Designing a minibinder against PilT

How does a small protein hold on to a surface where greasy side chains lie among charged ones? The site considered here, on the bacterial protein annotated as twitching motility protein PilT, mixes valine and leucines with arginines and aspartates. A binder has to cover the nonpolar parts while leaving each nearby charge either a partner or access to water.

The target sequence is: MNRVLVDAGPLVAILSERDVCHRLCLRTLESLSGSPFSCWPVITEAAWLLRAYPGVVSLLLRRVSEGIPAMFPLSSLEARPIADLLKKYESMRPQLADASLVHLADRESIDTIFTLDRRDFSVYRSARNRRFRLIPDLP

The starting design, a helical minibinder of 68 residues, is: GVERARRDLEQAARNVVRSTLRDGEPTPRDAVDYHNANKAYARAIGDRDRARREAEEMLREAHEELSQ

Predicted starting complex, target first:
């Protein structure tokens, strides 16, 4: 089973029926054989994007408590590798969440990222200088 | 700039509406293009506001220096 990391965009889209990407991200989520993985920087970004909608941040956190997404921990020991990624890609002005996901992809040997930001994520590389597979695929 | 990002977002919105009226939902390409145009527009607005604040700070600093 191939594990997948998920970005804030799909999480927001899944929780909002009015999001233009809602159905696309629901279908993509349903196509996975297990829960996608994420981390608290991504959840914080998703919560910020949802802040104007009463009760939706609480719903996001309930889904996290239920394991969708499943959560990878990040300790203070990982701050330097993440900061190095922010520096490496600084011309793109990456968010902390982006760098956290690239770091986790390397740490956990995950090559697939569920994101709507294909342009940005097509630039990032693994520690072995490989491209990430991005879902949803766009024909 | 802000003007280009606005125009790109308007076009992406039109594309989403066209495919939605045709198919009952936007195509995956149109949906993702709208998402990214919206993000680019939000970023451009933030850059414009930040530049404006930085210019105002420079003016304040010059005023303080030359008024001593």

All structures and outcomes here come from computation, and no affinity has been measured. Each variant is made from the best design so far, called the template, and is compared with it. Mutations are always in the binder, and the first template is the starting design.

Binder E25, in a loop, lies against target R23 and forms a salt bridge with target R27, while binder P28, in helix 2, rests on target L24. Would you expect E25->A with P28->L to be a help, a hindrance, or neither? A large hindrance, by prediction, and the template stays. The variant cannot be placed reliably on the target. Losing the charge pair or crowding L24 could each be responsible, and the paired mutations do not tell us which.

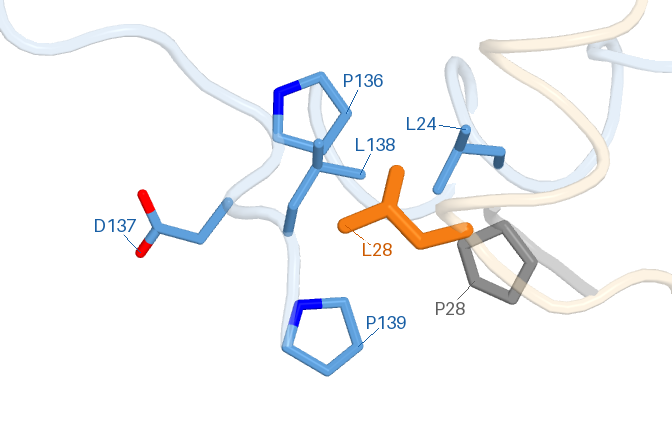
P28->L near target L24, L138 and P139, with the old side chain in gray, the new one in orange and target residues in blue. The close-ups each come from a single predicted structure, whose polar contacts are dashed; the discussion ignores those that don't recur across predictions.

Binder A31, in helix 2, touches target V20 and C21. What consequence does A31->L have for predicted binding? It becomes much weaker, so A31 is kept. No dependable bound arrangement emerges. An alanine that already reaches the target implies a narrow gap, and leucine probably needs more room than there is.

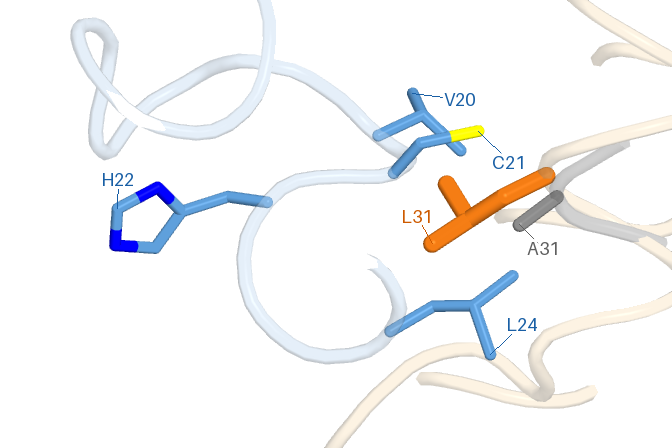
A31->L laid onto the template's pose, with target V20, C21, H22 and L24.

Binder R29, also in helix 2, only grazes target L138. Is predicted binding gained or reduced with R29->A? Greatly reduced, and the template is unchanged. The model no longer settles on a way to dock the binder. So faint a contact does not explain so large a loss.

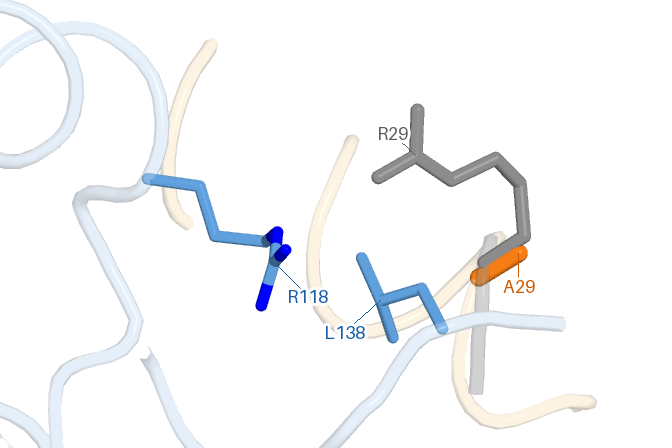
R29->A laid onto the template's pose, with target R118 and L138.

Return to binder E25, with its contacts to target R23 and R27. Does E25->L make this a weaker binder in the model? Yes, weaker, and the glutamate stays. The variant's position on the target is uncertain. Leucine could in principle lie along an arginine's hydrocarbon stem, but it cannot pair with the charged tip, which is probably what is missed.

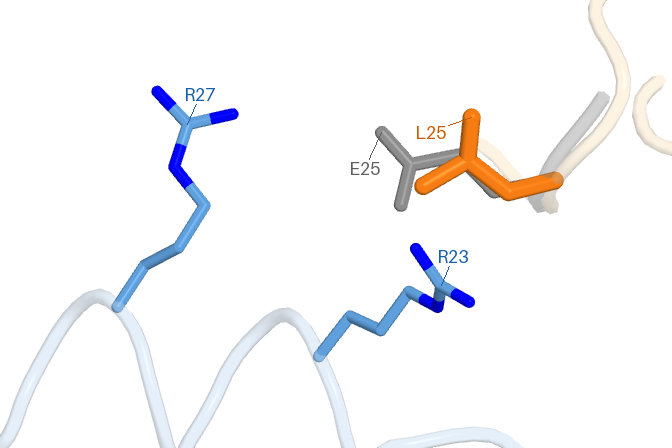
E25->L with target R23 and R27.

An aromatic ring is another possible partner for the arginines beside binder E25, since it can stack against their flat, positive ends. Does E25->Y confer improved recognition of the target? No, predicted recognition worsens, and the mutation is dropped. Again there is no trustworthy complex to inspect. With both neutral replacements doing worse, the negative charge looks like the useful feature here.

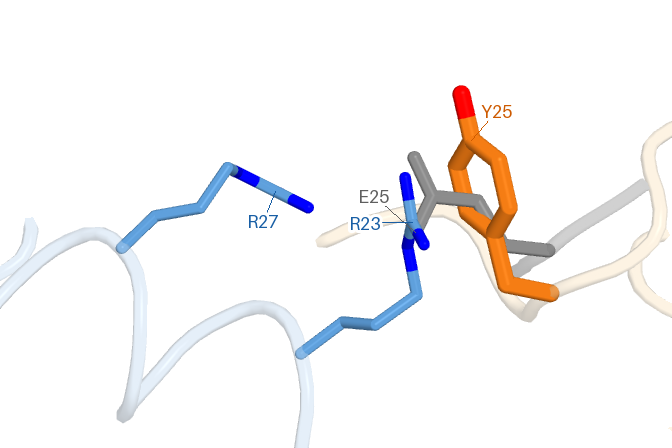
E25->Y with target R23 and R27.

Binder V32, in helix 2, sits against target L138, the same leucine that binder R29 brushes. What is your verdict on R29->E together with V32->A? The prediction makes them a severe hindrance, and neither is kept. The binder has no well-defined placement. Shortening the valine may uncover L138, but removing R29 was already costly by itself, so we cannot assign the loss to position 32.

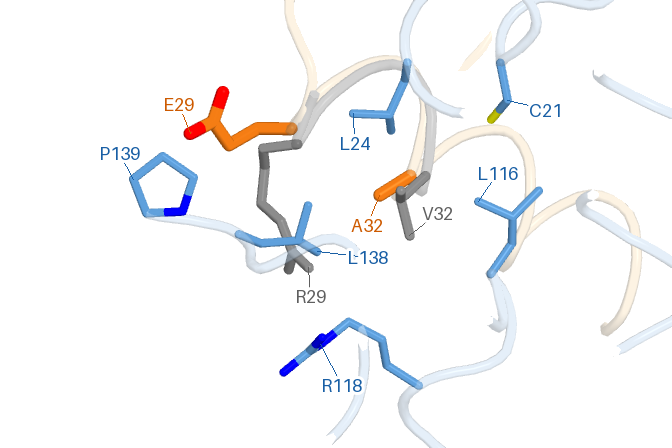
V32->A and R29->E laid onto the template's pose, with target residues including L116, R118, L138 and P139.

Binder Y34, in helix 2, leans on target V20. What does Y34->D do to computed binding? It weakens it greatly, so the tyrosine remains. The prediction yields no convincing complex. Aspartate is short and charged, and presumably cannot shelter a valine from water as a broad ring does.

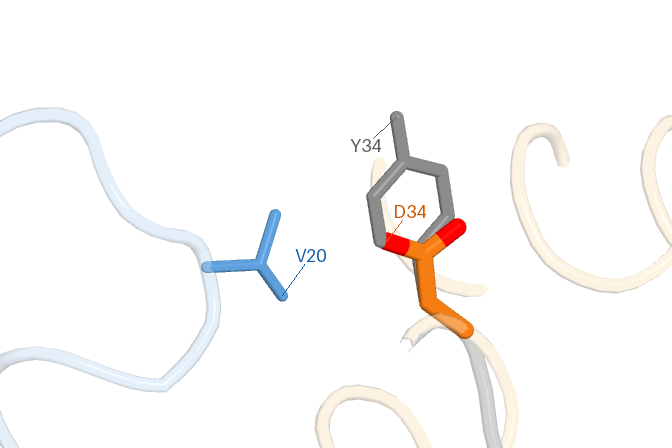
Y34->D laid onto the template's pose, with target V20.

Binder N36, further along helix 2, makes a hydrogen bond to the backbone of target L116. With N36->K, is binding expected to be gained or reduced? Sharply reduced, and the template holds. The docking becomes unreliable. Lysine may be too long to reproduce the hydrogen bond, and it would bring a positive charge close to target R118 and R119.

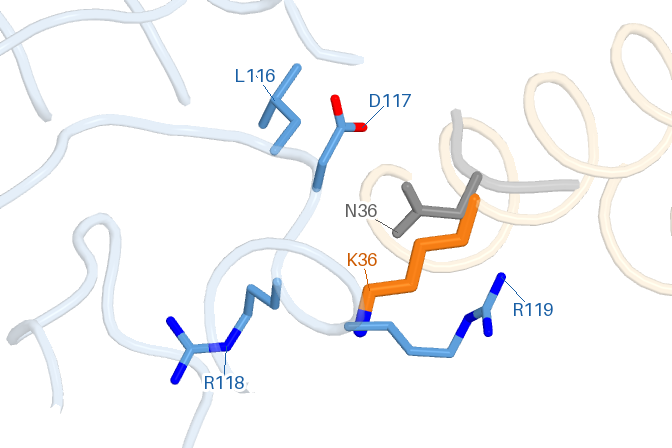
N36->K laid onto the template's pose, with target L116, D117, R118 and R119.

Binder H35, in helix 2, touches target L116 and hydrogen-bonds to target D117, while binder E25 pairs with target R27. Do E25->A and H35->N together weaken predicted binding? Yes, by a lot, and both are discarded. No clear binding geometry is found. Asparagine offers L116 less surface than a ring does, but the loss of the glutamate's charge could also contribute.

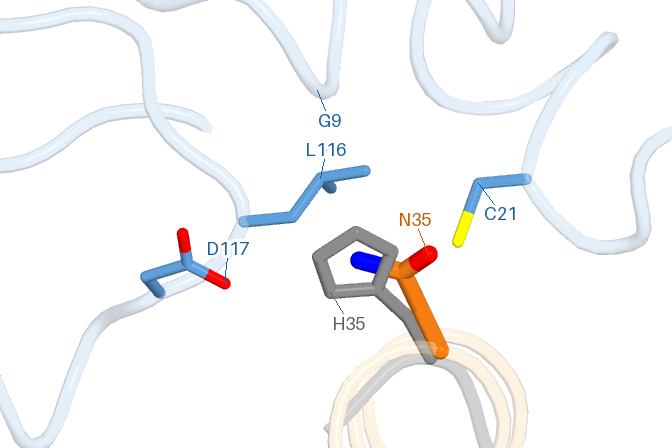
H35->N laid onto the template's pose, with target G9, C21, L116 and D117.

Consider again binder N36 and its hydrogen bond to the backbone of target L116. Does N36->E improve recognition in the model? Yes, greatly, and this variant becomes the template. E36 lies against target D117 and R119 and hydrogen-bonds to the backbone of R118 and R119, while binder V32 now reaches R118 too. A carboxylate is a good acceptor for backbone NH groups, which probably explains the gain. The positive surroundings would also suit glutamate better than lysine.

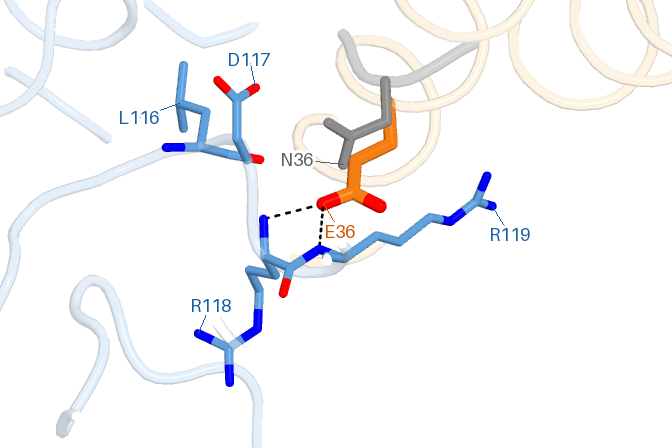
N36->E with target L116, D117, R118 and R119.

In this template, binder E36 holds the target backbone at R118 and R119, and binder D47, in a loop, forms a salt bridge with target R93. Is E36->G with D47->E a help, a hindrance, or neither? A predicted hindrance, so the template keeps E36 and D47. Neither new residue maintains contact with the target. Binder R43 no longer sits near the like-charged R93, but any relief is evidently not enough. Glycine has no side chain for hydrogen bonding and tends to loosen helices, though the lost salt bridge may share the blame.

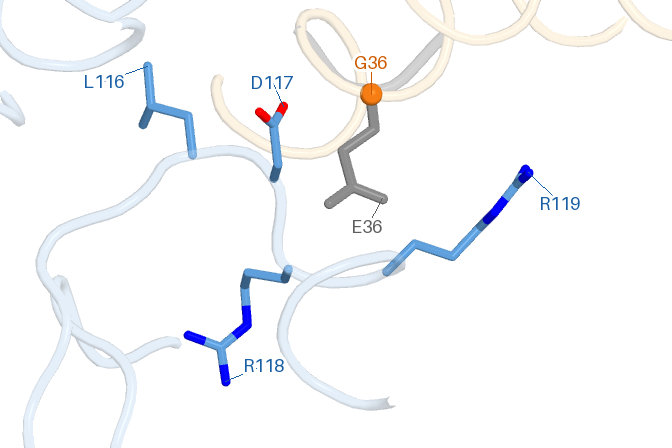
E36->G with target L116, D117, R118 and R119.

Binder P28 rests on target L24, and binder E36 bonds to the backbone of target R118 and R119. What follows for predicted binding from P28->A combined with E36->N? It becomes stronger, and both mutations pass into the new template. A28 still touches L24, and N36 recovers its hydrogen bond to the backbone of target L116. In helix 3, binder R48 now meets target L49, and binder D49 forms a salt bridge with target R51. Target R93 loses its pairing with binder D47, but also its unfavorable closeness to binder R43 and R50.

Because position 36 is asparagine again, this design differs from the start only by P28->A, which therefore accounts for its advantage over the start. Alanine may let helix 2 seat itself a little differently. Whether asparagine or glutamate is the better companion for A28 remains untested.

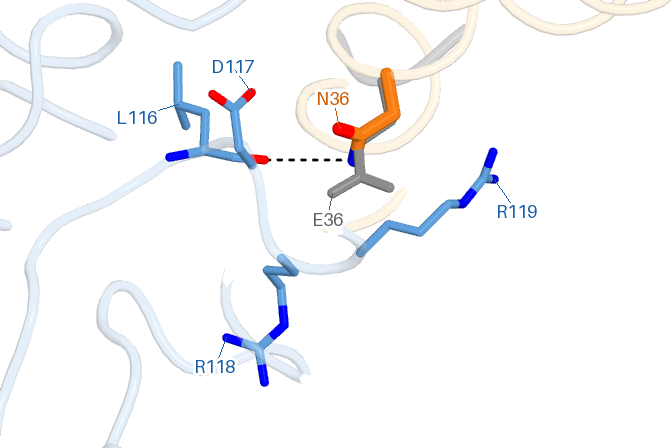
E36->N with target L116, D117, R118 and R119.

Binder V16, in helix 1, contacts target V20. Does V16->M bring a gain or a reduction in modelled binding? A large reduction, so V16 is retained. Methionine still touches V20, but the binder shifts. Binder V32 picks up target L116, and binder H35 picks up target D19 and C21. Meanwhile, binder E25 loses its salt bridge to target R27, and binder A28 and A31 part from target L24 and C21, respectively. The longer side chain seems to push the binder out of register.

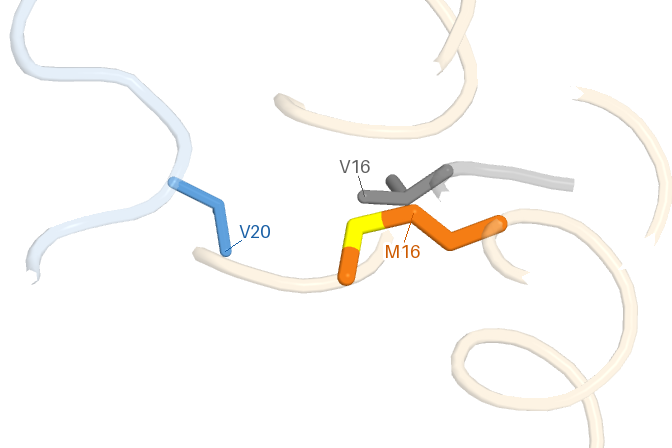
V16->M with target V20.

Isoleucine keeps the branched shape of binder V16, the residue against target V20, and adds one carbon. Is the binder predicted to be weaker with V16->I? Yes, much weaker, and the template stands. I16 touches V20, but binder A31 no longer does, and binder R48 comes away from target L49. As with methionine, extra bulk appears to keep one contact at the expense of others.

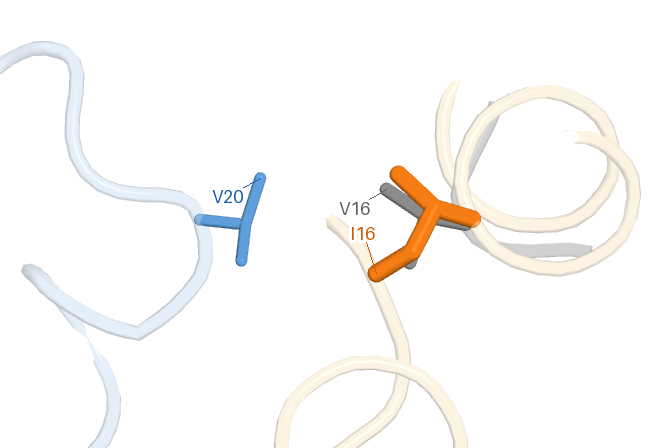
V16->I with target V20.

Binder Y34 covers another part of target V20. Does Y34->S confer better recognition? No, computed recognition is far worse, and Y34 stays. Serine hardly reaches the valine, and binder V32 loses touch with target R118. Since neutral serine suffers as aspartate did, the missing ring is a likelier explanation than charge alone.

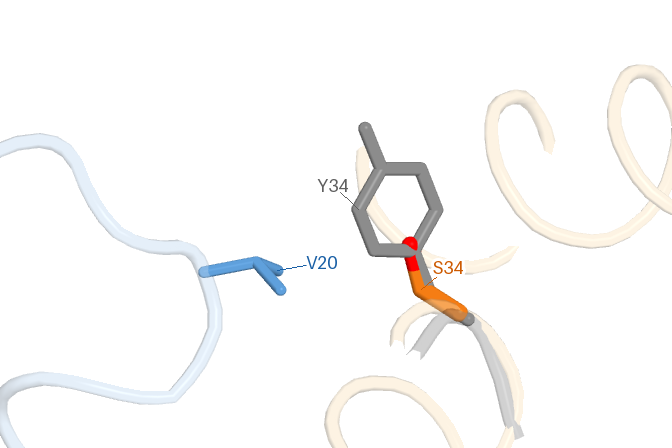
Y34->S with target V20.

Binder H35 lies against target L116 and hydrogen-bonds to target D117. How would you judge H35->Y: help, hindrance, or neither? A help, according to the prediction, and it is carried into the template. Y35 gives up the hydrogen bond but fits against target G9, L116 and D117. Binder R48 gains a salt bridge with target E45, while binder K39 loses one with target D120. Glycine has no side chain, so G9 plausibly leaves a hollow that the larger ring fills.

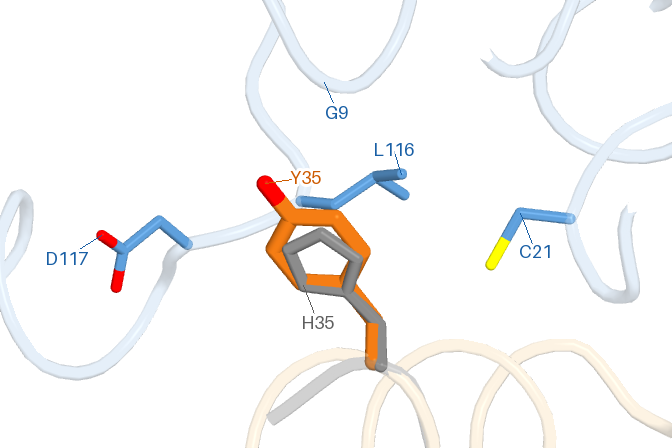
H35->Y with target G9, C21, L116 and D117.

With A28 and Y35 in place, binder A31 still touches target V20 and C21. What consequence does A31->L have in this setting? Predicted binding becomes much weaker, and the alanine is kept. Leucine contacts V20 and C21 and extends to target L24, yet binder V16 separates from V20 and binder E25 no longer lies along target R23. The leucine seems to act as a wedge, so a side chain can touch more of the target while the whole binder fits less well.

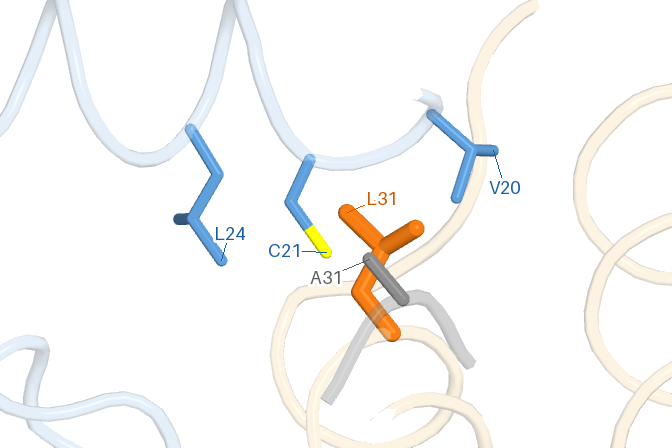
A31->L with target V20, C21 and L24.

Binder P26, in the loop before helix 2, makes only glancing contact with target V20. Is expected binding gained or reduced with P26->R? Greatly reduced, so the template keeps its proline. Arginine makes fuller contact with V20, and the contacts therefore do not account for the loss. Proline's rigidity may help shape the loop that presents E25, or another positive charge may be unwelcome near the target's arginines.

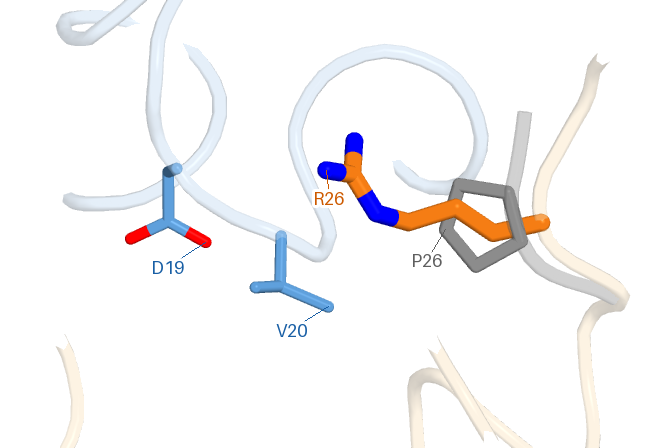
P26->R with target D19 and V20.

The best design overall is the one carrying P28->A and H35->Y. It is predicted to bind far better than the start, and its interface is modelled with confidence.

Its sequence is: GVERARRDLEQAARNVVRSTLRDGEPTARDAVDYYNANKAYARAIGDRDRARREAEEMLREAHEELSQ

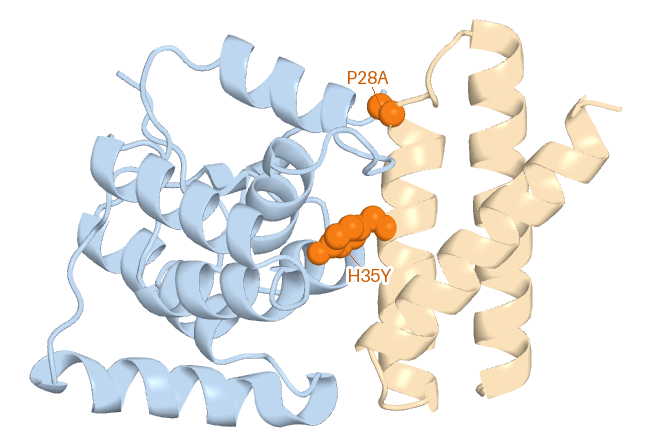
The whole final complex, with the target in pale blue, the binder in pale orange and the side chains that differ from the start as orange spheres.

So what does this target want from a binder? The predictions favor a close fit around target V20, with valine at binder position 16, alanine at 31 and a broad ring at 34. Alanine at 28 suits target L24, and tyrosine at 35 suits the surface formed by target G9, L116 and D117. Binder V32 covers target R118 and L138, although it was never changed alone.

Around this core, the predictions favor a negative charge at binder position 25, which ends up paired with target R23 and R27. Position 36 does well with a side chain that hydrogen-bonds to the target backbone, as asparagine and glutamate both can. Binder P26 and R29 are worth keeping, and in the final model R29 bonds to the backbone of target P139. That model also pairs binder K39, R43, R48 and D49 with target D117, D120, E45 and R51, respectively, though none of these binder residues was tested.

The predictions argue against extra bulk at binder positions 16 and 31, small polar residues at 34, neutral residues at 25, arginine at 26 and lysine at 36. They favor adding size only where the target seems to leave room, as it does beside G9.